# Tuning a minibinder against the glucose-specific EIIA component

A loop valine, with hydrophobic neighbours and charged residues around it, sat at the heart of the site addressed here. The target was the PTS system glucose-specific EIIA component from Campylobacterota, and the binder was a helical miniprotein of 66 residues.

Target sequence: MFGFFKRKRRDVFSPVDGQLLTLESVDDEVFSQRMAGDGLAILPVGEVFTAPIDGVVTKIFSTNHAYSVKSDQDLEVMVHIGLETVALKGEGFERLAQEGDEVKAGDPIIKADLNYIKAHAKDIVTPILITDESKYEAIDKNTNVVITGDAIMEVI

Starting binder: SDREKLERFEKELEKLLEKYRKGVTKEAVKEMISKIEDLIEELSEEFREEAERLKRVLERMLKMVR

Here is the predicted structure of the unmutated complex.
């Protein structure tokens, strides 16, 4: 009963093990100027990229370098694996889920060959973007090193 | 304190991750794994889970370094 009038906490979870970074530090103006959405970035050390929230996979780009999940509360999060990775035309990426799949945070979506990306694209740094224009706060942590499933942002 | 030991290790790991972005040797990653393994043996149970998570990140790095 009392939870009916209380706003639910809406966390975004890290899609991969790595080091959290600010969007401002990303060497791509589309991301660093928040033209594609607000959020964080991660320097990944894992190759399996997972759902950042519970919801439905609404988009996996045809080149498999980016995907979006939308919750039943209209929160939408995009994970864009690497920089300029659309130009790889799908090479180095393996689709592990399909558009329309119902997922939980931590469920595998895309496997990416990070060494291939380092060799053939601009960077492995991966923007994690809230694309529905919700406001958020980064979750305070003792270290910017995280693993898959750690909460990284709280949507306000 | 155990918190301070972890914080010092976390700062070293952050520096290693900066090098990882540009290139790092397997030897450097293995040295960090050895350090966290020693630290895990020293830590109280309260802090071991946190240290095991850092070790997981290092082990993933090791698999990716050429």

Every structure and every effect on binding was computed from a model's assessment of the interface, and none was measured.

That valine, target Val45, lay against binder Tyr20 from helix 1 and Val57, Arg60, Met61 and Met64 from helix 3. A second target valine, Val145, met binder Leu13, Leu54 and Val57. Around them, binder arginines paired with target aspartates: Arg21 with Asp123, Arg53 with Asp150, and Arg56 and Arg60 with Asp17.

Each step mutated the parent, meaning the best design so far. Mutations were carried forward only if the variant outscored it.

## Step 1: Glu14→Gln, Leu17→Phe

With Glu14→Gln and Leu17→Phe, the design was predicted to bind better and became the parent. In helix 1, Leu17 had rested only on target Gln19, whereas the phenyl ring also reached Leu43, Val45 and Val145. Binder Gln14 gave up the glutamate's hydrogen bond to target Thr143, and binder Leu13 eased away from Val145. Wider hydrophobic coverage plausibly outweighed those losses, although the two mutations were not tested separately.

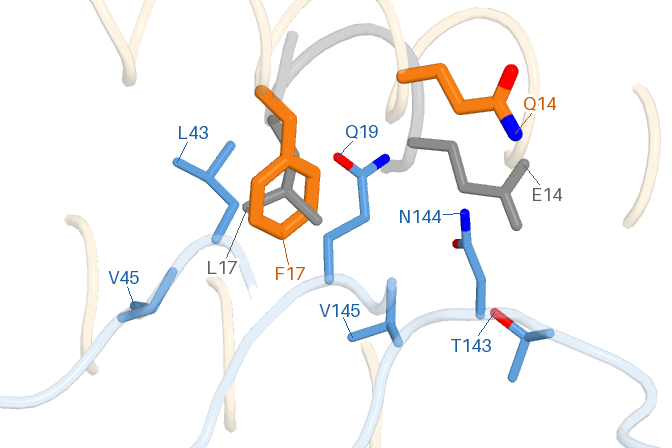
Leu17→Phe and Glu14→Gln, with old side chains in gray, new ones in orange, and target residues including Gln19, Leu43, Val45 and Val145 in blue. Each close-up shows one of several predicted models, with close polar atoms joined by dashes; a bond that most other predictions lack is treated as absent in the text.

## Step 2: Arg3→Lys, Glu10→Asp, Phe17→His

Arg3→Lys, Glu10→Asp and Phe17→His, all in helix 1, scored far below the parent. His17 hydrogen-bonded to target Gln19 and kept Leu43 but left both valines, suggesting that a smaller, polar ring suited this patch poorly. Binder Lys3 only grazed target Asn142, and a new hydrogen bond from Asp10 to the target's Asn144 backbone did not rescue the variant.

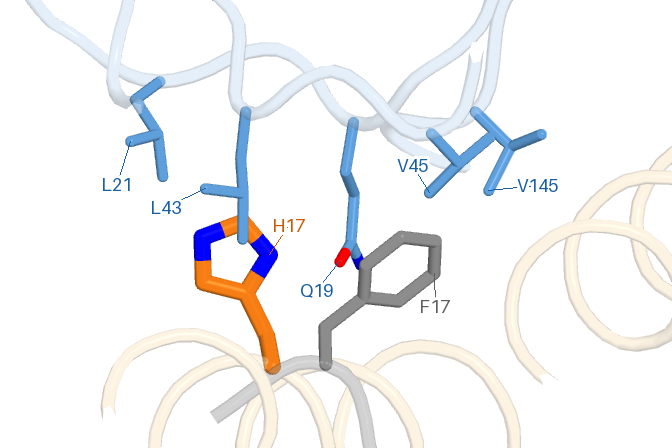
Phe17→His beside target Gln19, Leu43, Val45 and Val145.

## Step 3: Phe17→Leu, Arg53→Phe

After Phe17→Leu and Arg53→Phe, predicted affinity fell sharply. The binder could not be placed reliably, so its new contacts were unknown. In the parent, Arg53 of helix 3 had lain along target Ile147 and formed a salt bridge with Asp150, which phenylalanine cannot make. The starting design had docked with Leu17, so that reversion alone seemed an incomplete explanation.

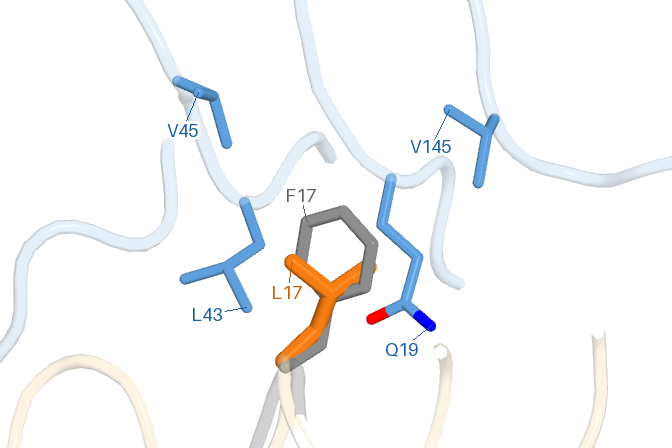
Phe17→Leu laid onto the parent's pose, with target Gln19, Leu43, Val45 and Val145.

## Step 4: Arg3→Lys, Leu54→His, Arg56→Lys

Together, Arg3→Lys, Leu54→His and Arg56→Lys were predicted to impair binding. Leu54 in helix 3 had covered target Val145, while the histidine lay against Thr143 instead. Both lysines loosened their predecessors' contacts, with target Asn142 and Ile147 respectively. Taking an aliphatic partner from Val145 was one likely cost, even though binder Leu13 returned to that valine.

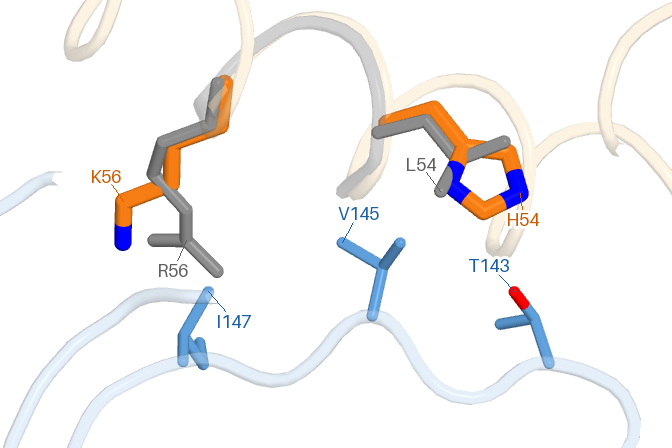
Leu54→His and Arg56→Lys near target Thr143, Val145 and Ile147.

## Step 5: Arg3→Phe, Arg21→Tyr

The variant carrying Arg3→Phe and Arg21→Tyr was predicted to bind much worse. Arg21 in helix 1 had leaned on target Leu43 while pairing with Asp123; tyrosine touched Asp123 and Ile124 but offered no charge. Next door, binder Tyr20 lost target Val45 and its hydrogen bonds to Pro44 and Lys118, so the arginine may have helped seat it. Binder Phe3 only skimmed target Asn142.

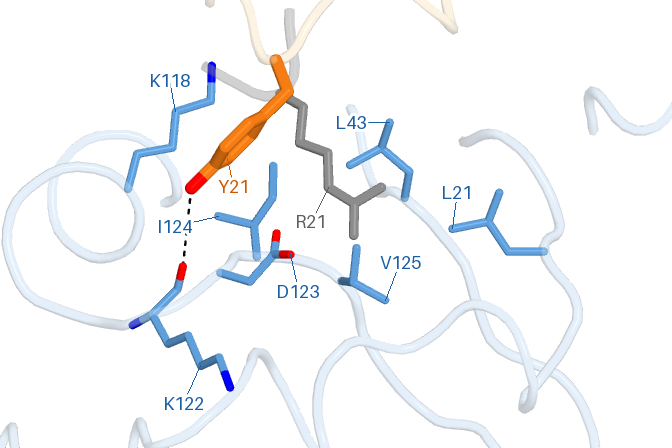
Arg21→Tyr among target Leu43, Lys118, Asp123 and Ile124.

## Step 6: Arg3→Tyr, Gln14→Asp, Arg21→Ala

Arg3→Tyr, Gln14→Asp and Arg21→Ala lowered the predicted affinity. Alanine could not pair with target Asp123 and scarcely reached Leu43, while binder Tyr3 found no lasting partner. Binder Asp14 gained a hydrogen bond to target Gln19, apparently too little to compensate.

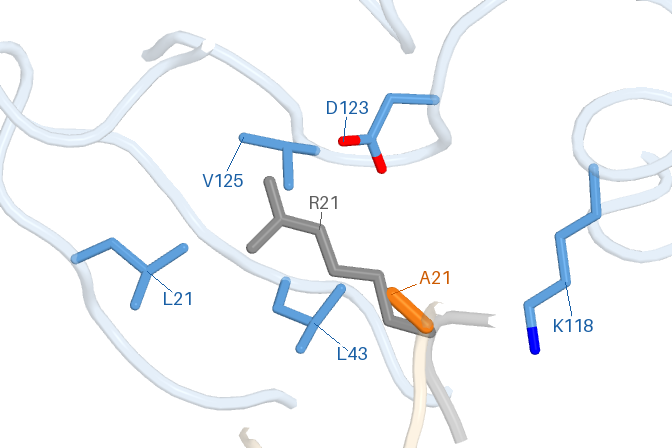
Arg21→Ala facing target Leu43, Lys118 and Asp123.

## Step 7: Leu13→Tyr, Phe17→Gln, Tyr20→Met

Combining Leu13→Tyr, Phe17→Gln and Tyr20→Met was predicted to destabilize the complex severely. No trustworthy docking emerged, leaving only the parent's contacts to reason from. Helix 1 had lost both rings that covered target Leu43 and Val45, a plausible cause, though the extra bulk at binder position 13 could also have contributed.

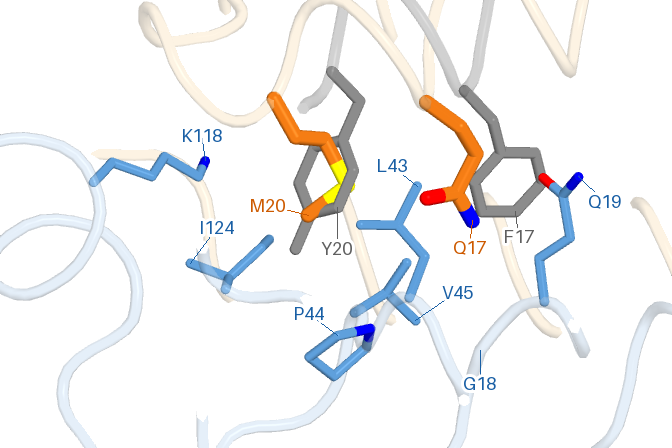
Tyr20→Met and Phe17→Gln with target Gln19, Leu43, Pro44, Val45 and Lys118.

## Step 8: Glu10→Met, Leu54→Tyr, Met61→Tyr

With Glu10→Met, Leu54→Tyr and Met61→Tyr, the design scored far below the parent. Its position on the target was again uncertain. Binder Glu10, Leu54 and Met61 had sat against target Thr143, Val145 and Val45 respectively. Rigid, polar-tipped tyrosines may have been too large for the spaces over the two valines.

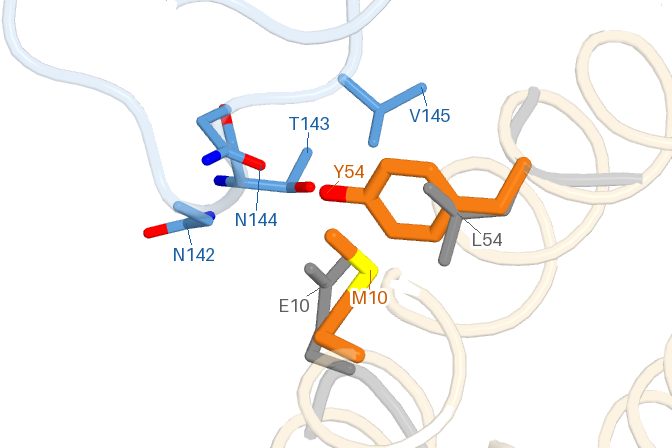
Glu10→Met and Leu54→Tyr superposed on the parent's pose, beside target Asn142 through Val145.

## Step 9: Arg3→His, Phe17→Tyr, Glu50→Asn

Arg3→His, Phe17→Tyr and Glu50→Asn brought a steep fall in predicted affinity. There was no dependable binding geometry to inspect. Tyrosine adds only a hydroxyl to binder Phe17, but burying that group among target Leu43, Val45 and Val145 could be costly. Binder Arg3 and Glu50 had contacted target Asn142 and Thr143, so the blame could not be assigned to one position.

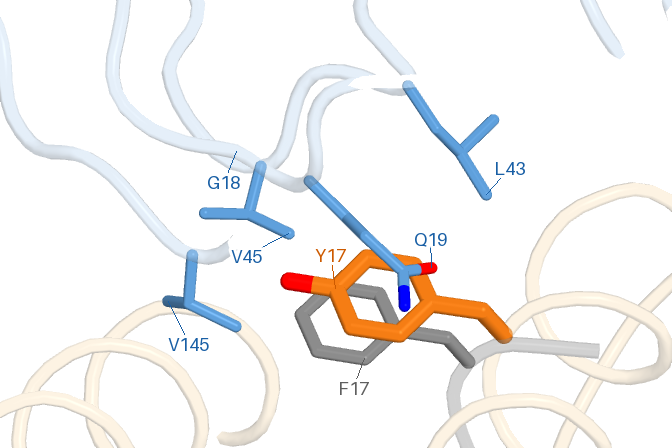
Phe17→Tyr with target Gln19, Leu43, Val45 and Val145.

## Step 10: Gln14→Arg, Tyr20→Phe

The pair Gln14→Arg and Tyr20→Phe was predicted to impair binding. Binder Arg14, like the glutamine, hardly engaged the target. Phe20 kept target Val45, Lys118 and Ile124 but lost Leu43 and the hydrogen bond to the Pro44 backbone. Since position 14 changed so little, the missing hydroxyl was the likelier cause, and it probably held the ring in register.

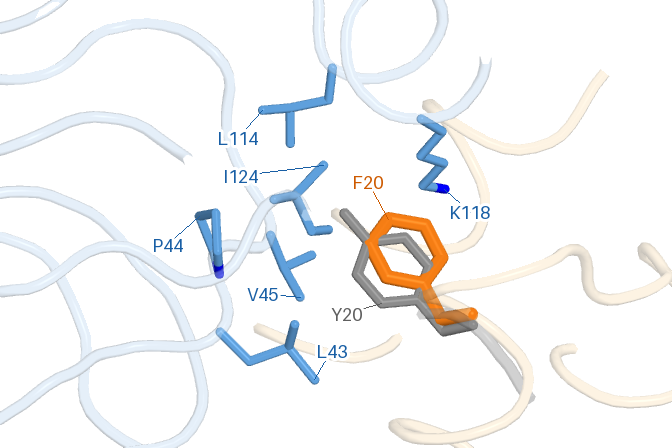
Tyr20→Phe surrounded by target Leu43, Pro44, Val45, Lys118 and Ile124.

## Step 11: Glu10→Met, Glu50→Leu, Arg66→Met

Glu10→Met, Glu50→Leu and Arg66→Met gave a design that scored below the parent. Binder Met10 stayed on target Thr143, Leu50 moved from Thr143 to Asn142, and the terminal Met66 let go of target Asn115. These partners are all polar, so hydrophobic replacements probably had little to gain there.

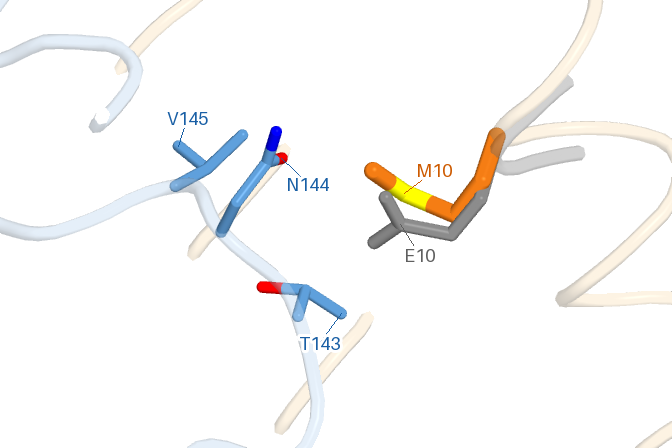
Glu10→Met next to target Thr143, Asn144 and Val145.

## Step 12: Leu54→Ala, Met61→Asn, Met64→Thr

In helix 3, Leu54→Ala, Met61→Asn and Met64→Thr were predicted to destabilize the complex greatly. Ala54 and Asn61 still touched their target valines, and Asn61 added a hydrogen bond to target Asp17. Thr64, however, met only target Glu47, giving up Val45, Gly46, Leu114 and its backbone hydrogen bond to Asn115. Binder Tyr20 also lost its bond to target Pro44, suggesting that thinning this hydrophobic face unsettled both contacting helices.

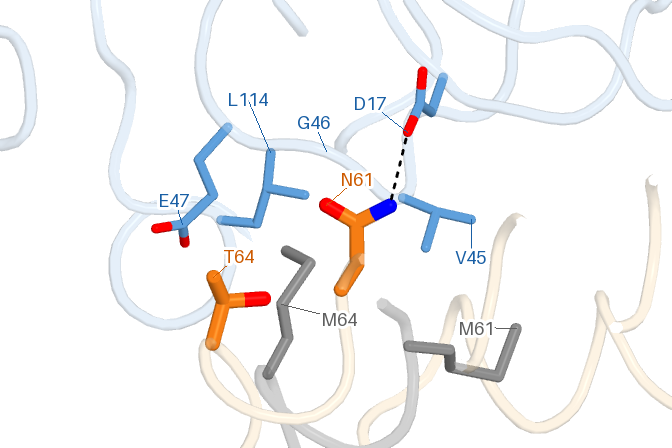
Met64→Thr and Met61→Asn near target Asp17, Val45, Glu47 and Leu114.

## Step 13: Tyr20→Phe, Glu50→Arg, Met61→Ile

Given Tyr20→Phe, Glu50→Arg and Met61→Ile, the design was predicted to bind far worse. Binder Arg50 formed a salt bridge with target Asp150, but the whole binder shifted. Its Phe20 and Ile61 merely brushed target Lys118 and Val45, and its Leu54 and Val57 came off Val145. The new charge pair apparently could not replace the lost hydrophobic fit.

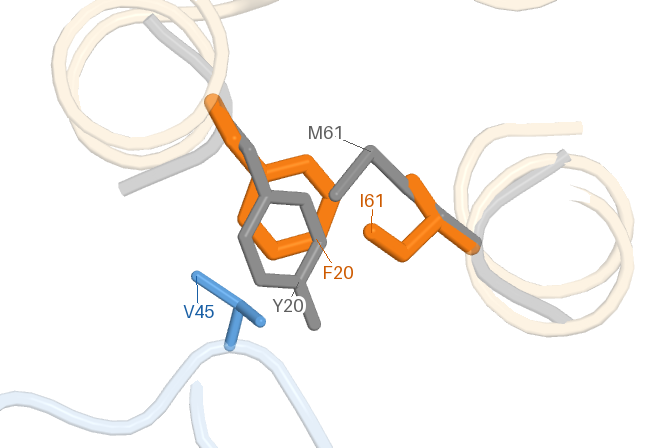
Tyr20→Phe and Met61→Ile around target Val45, with the parent laid onto the new pose.

## Step 14: Phe17→Leu, Arg21→Asn

Under Phe17→Leu and Arg21→Asn, predicted affinity dropped heavily. Binder Leu17 reached only target Gln19, as at the start, and Asn21 replaced the salt bridge to target Asp123 with a hydrogen bond. Binder Tyr20 lost its bond to target Pro44, and binder Met61 left Val45. The shorter side chains seemed to loosen the interface beyond their own positions.

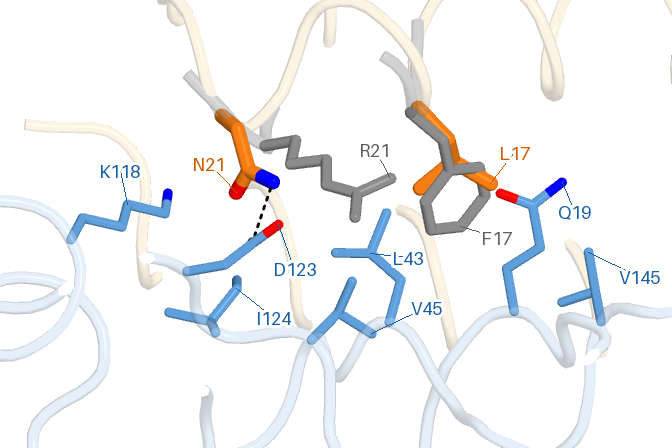
Arg21→Asn and Phe17→Leu with target Gln19, Leu43, Val45 and Asp123.

## Step 15: Glu45→Pro, Leu54→Ile, Met64→Leu

Glu45→Pro, Leu54→Ile and Met64→Leu, all in helix 3, were predicted to improve binding, and this variant became the parent. Ile54 stayed on target Val145. Leu64 retained target Val45 and the backbone hydrogen bond to Asn115, while exchanging Gly46 and Leu114 for Glu47. Binder position 45 had no persistent target contact before or after. Elsewhere, binder Gln14 gained a hydrogen bond to target Gln19 and Glu50 reached target Asn142, while Phe17 slipped off Val45. These mixed changes did not clearly explain the gain or single out a mutation.

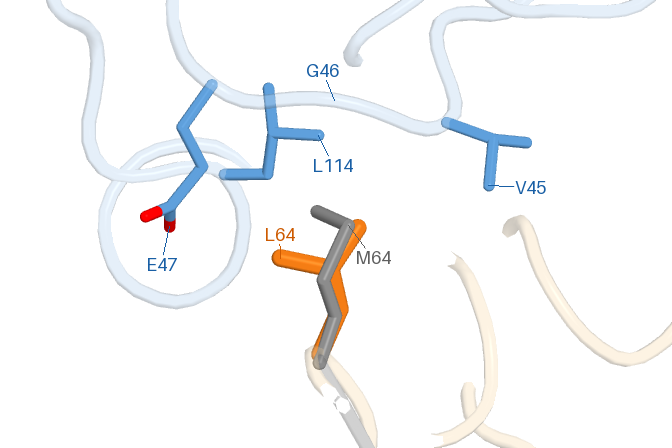
Met64→Leu beside target Val45, Gly46, Glu47 and Leu114.

## Step 16: Glu10→Gln, Arg21→Gly

Glu10→Gln with Arg21→Gly scored far below the new parent. Binder Gln10 settled closer to target Asn142 and Thr143, but Gly21 lost both Leu43 and Asp123. The binder slid, bringing its Phe17 and Tyr20 onto target Leu21, and the tyrosine bonded to Asp123 instead of Pro44. This again suggested a positioning role for Arg21, although glycine may also have weakened the helix.

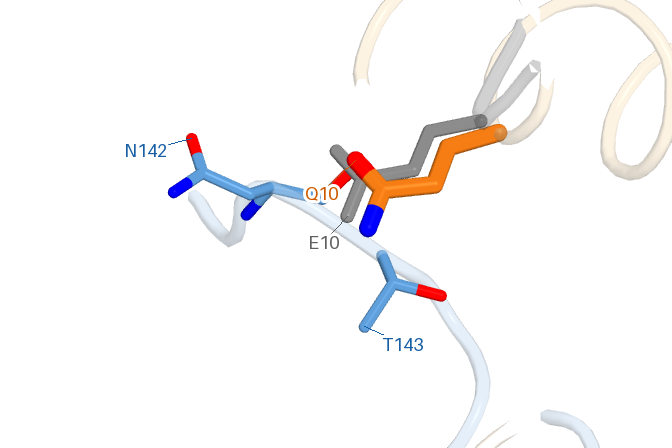
Glu10→Gln by target Asn142 and Thr143, with the parent superposed on the new pose.

## Step 17: Arg21→Phe, Leu64→Ile

Arg21→Phe and Leu64→Ile were predicted to impair binding substantially. Binder Phe21 lay against target Lys118 and Asp123, putting a nonpolar ring where the salt bridge had been. Ile64 touched target Val45 and Leu114 but lost Glu47 and the backbone hydrogen bond to Asn115. Either mutation, or both, could have been responsible.

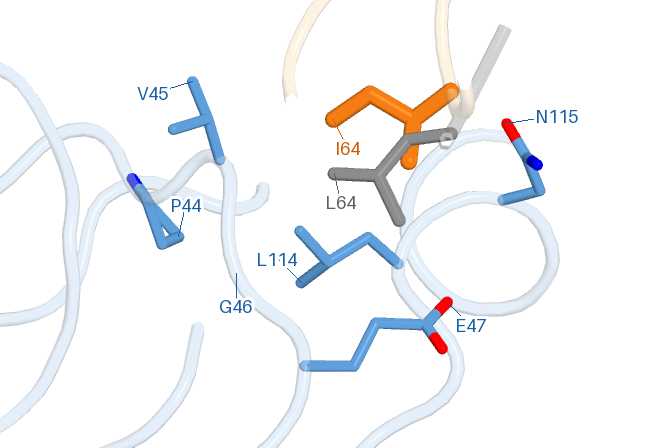
Leu64→Ile among target Val45, Glu47, Leu114 and Asn115.

## The final design

The best design came from step 15 and scored far above the start. It carried Glu14→Gln, Leu17→Phe, Glu45→Pro, Leu54→Ile and Met64→Leu, and its interface was predicted with confidence.

Final binder: SDREKLERFEKELQKLFEKYRKGVTKEAVKEMISKIEDLIEELSPEFREEAERIKRVLERMLKLVR

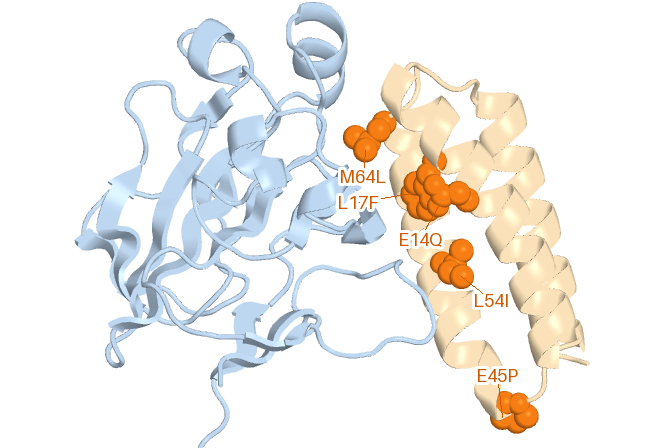
The final complex, with the target in pale blue, the binder in pale orange and side chains that differ from the start as orange spheres.

## What this target wants from a binder

Because mutations always came in groups, the preferences at single positions remained inferences. On binder helix 1, the predictions favored phenylalanine at 17, spanning target Gln19, Leu43 and Val145. They favored tyrosine at 20, with its ring against target Leu43, Val45 and Ile124 and its hydroxyl on the Pro44 backbone. At 21 they favored arginine, paired with target Asp123, and every variant that replaced it scored lower.

On helix 3, they favored medium-sized, nonaromatic hydrophobic side chains over target Val45 and Val145: isoleucine or leucine at 54, methionine at 61, and leucine or methionine at 64, alongside the never-mutated Val57. The best model also kept a polar rim, with binder Arg53 and Arg60 paired to target Asp150 and Asp17, and binder Gln14, Glu50 and Arg66 meeting target Gln19, Asn142 and Asn115.

The predictions argued against polar or oversized side chains over the two valines, against removing the Tyr20 hydroxyl, and against making the charged rim hydrophobic. New hydrogen bonds or salt bridges did not restore predicted affinity when the central contacts were given up.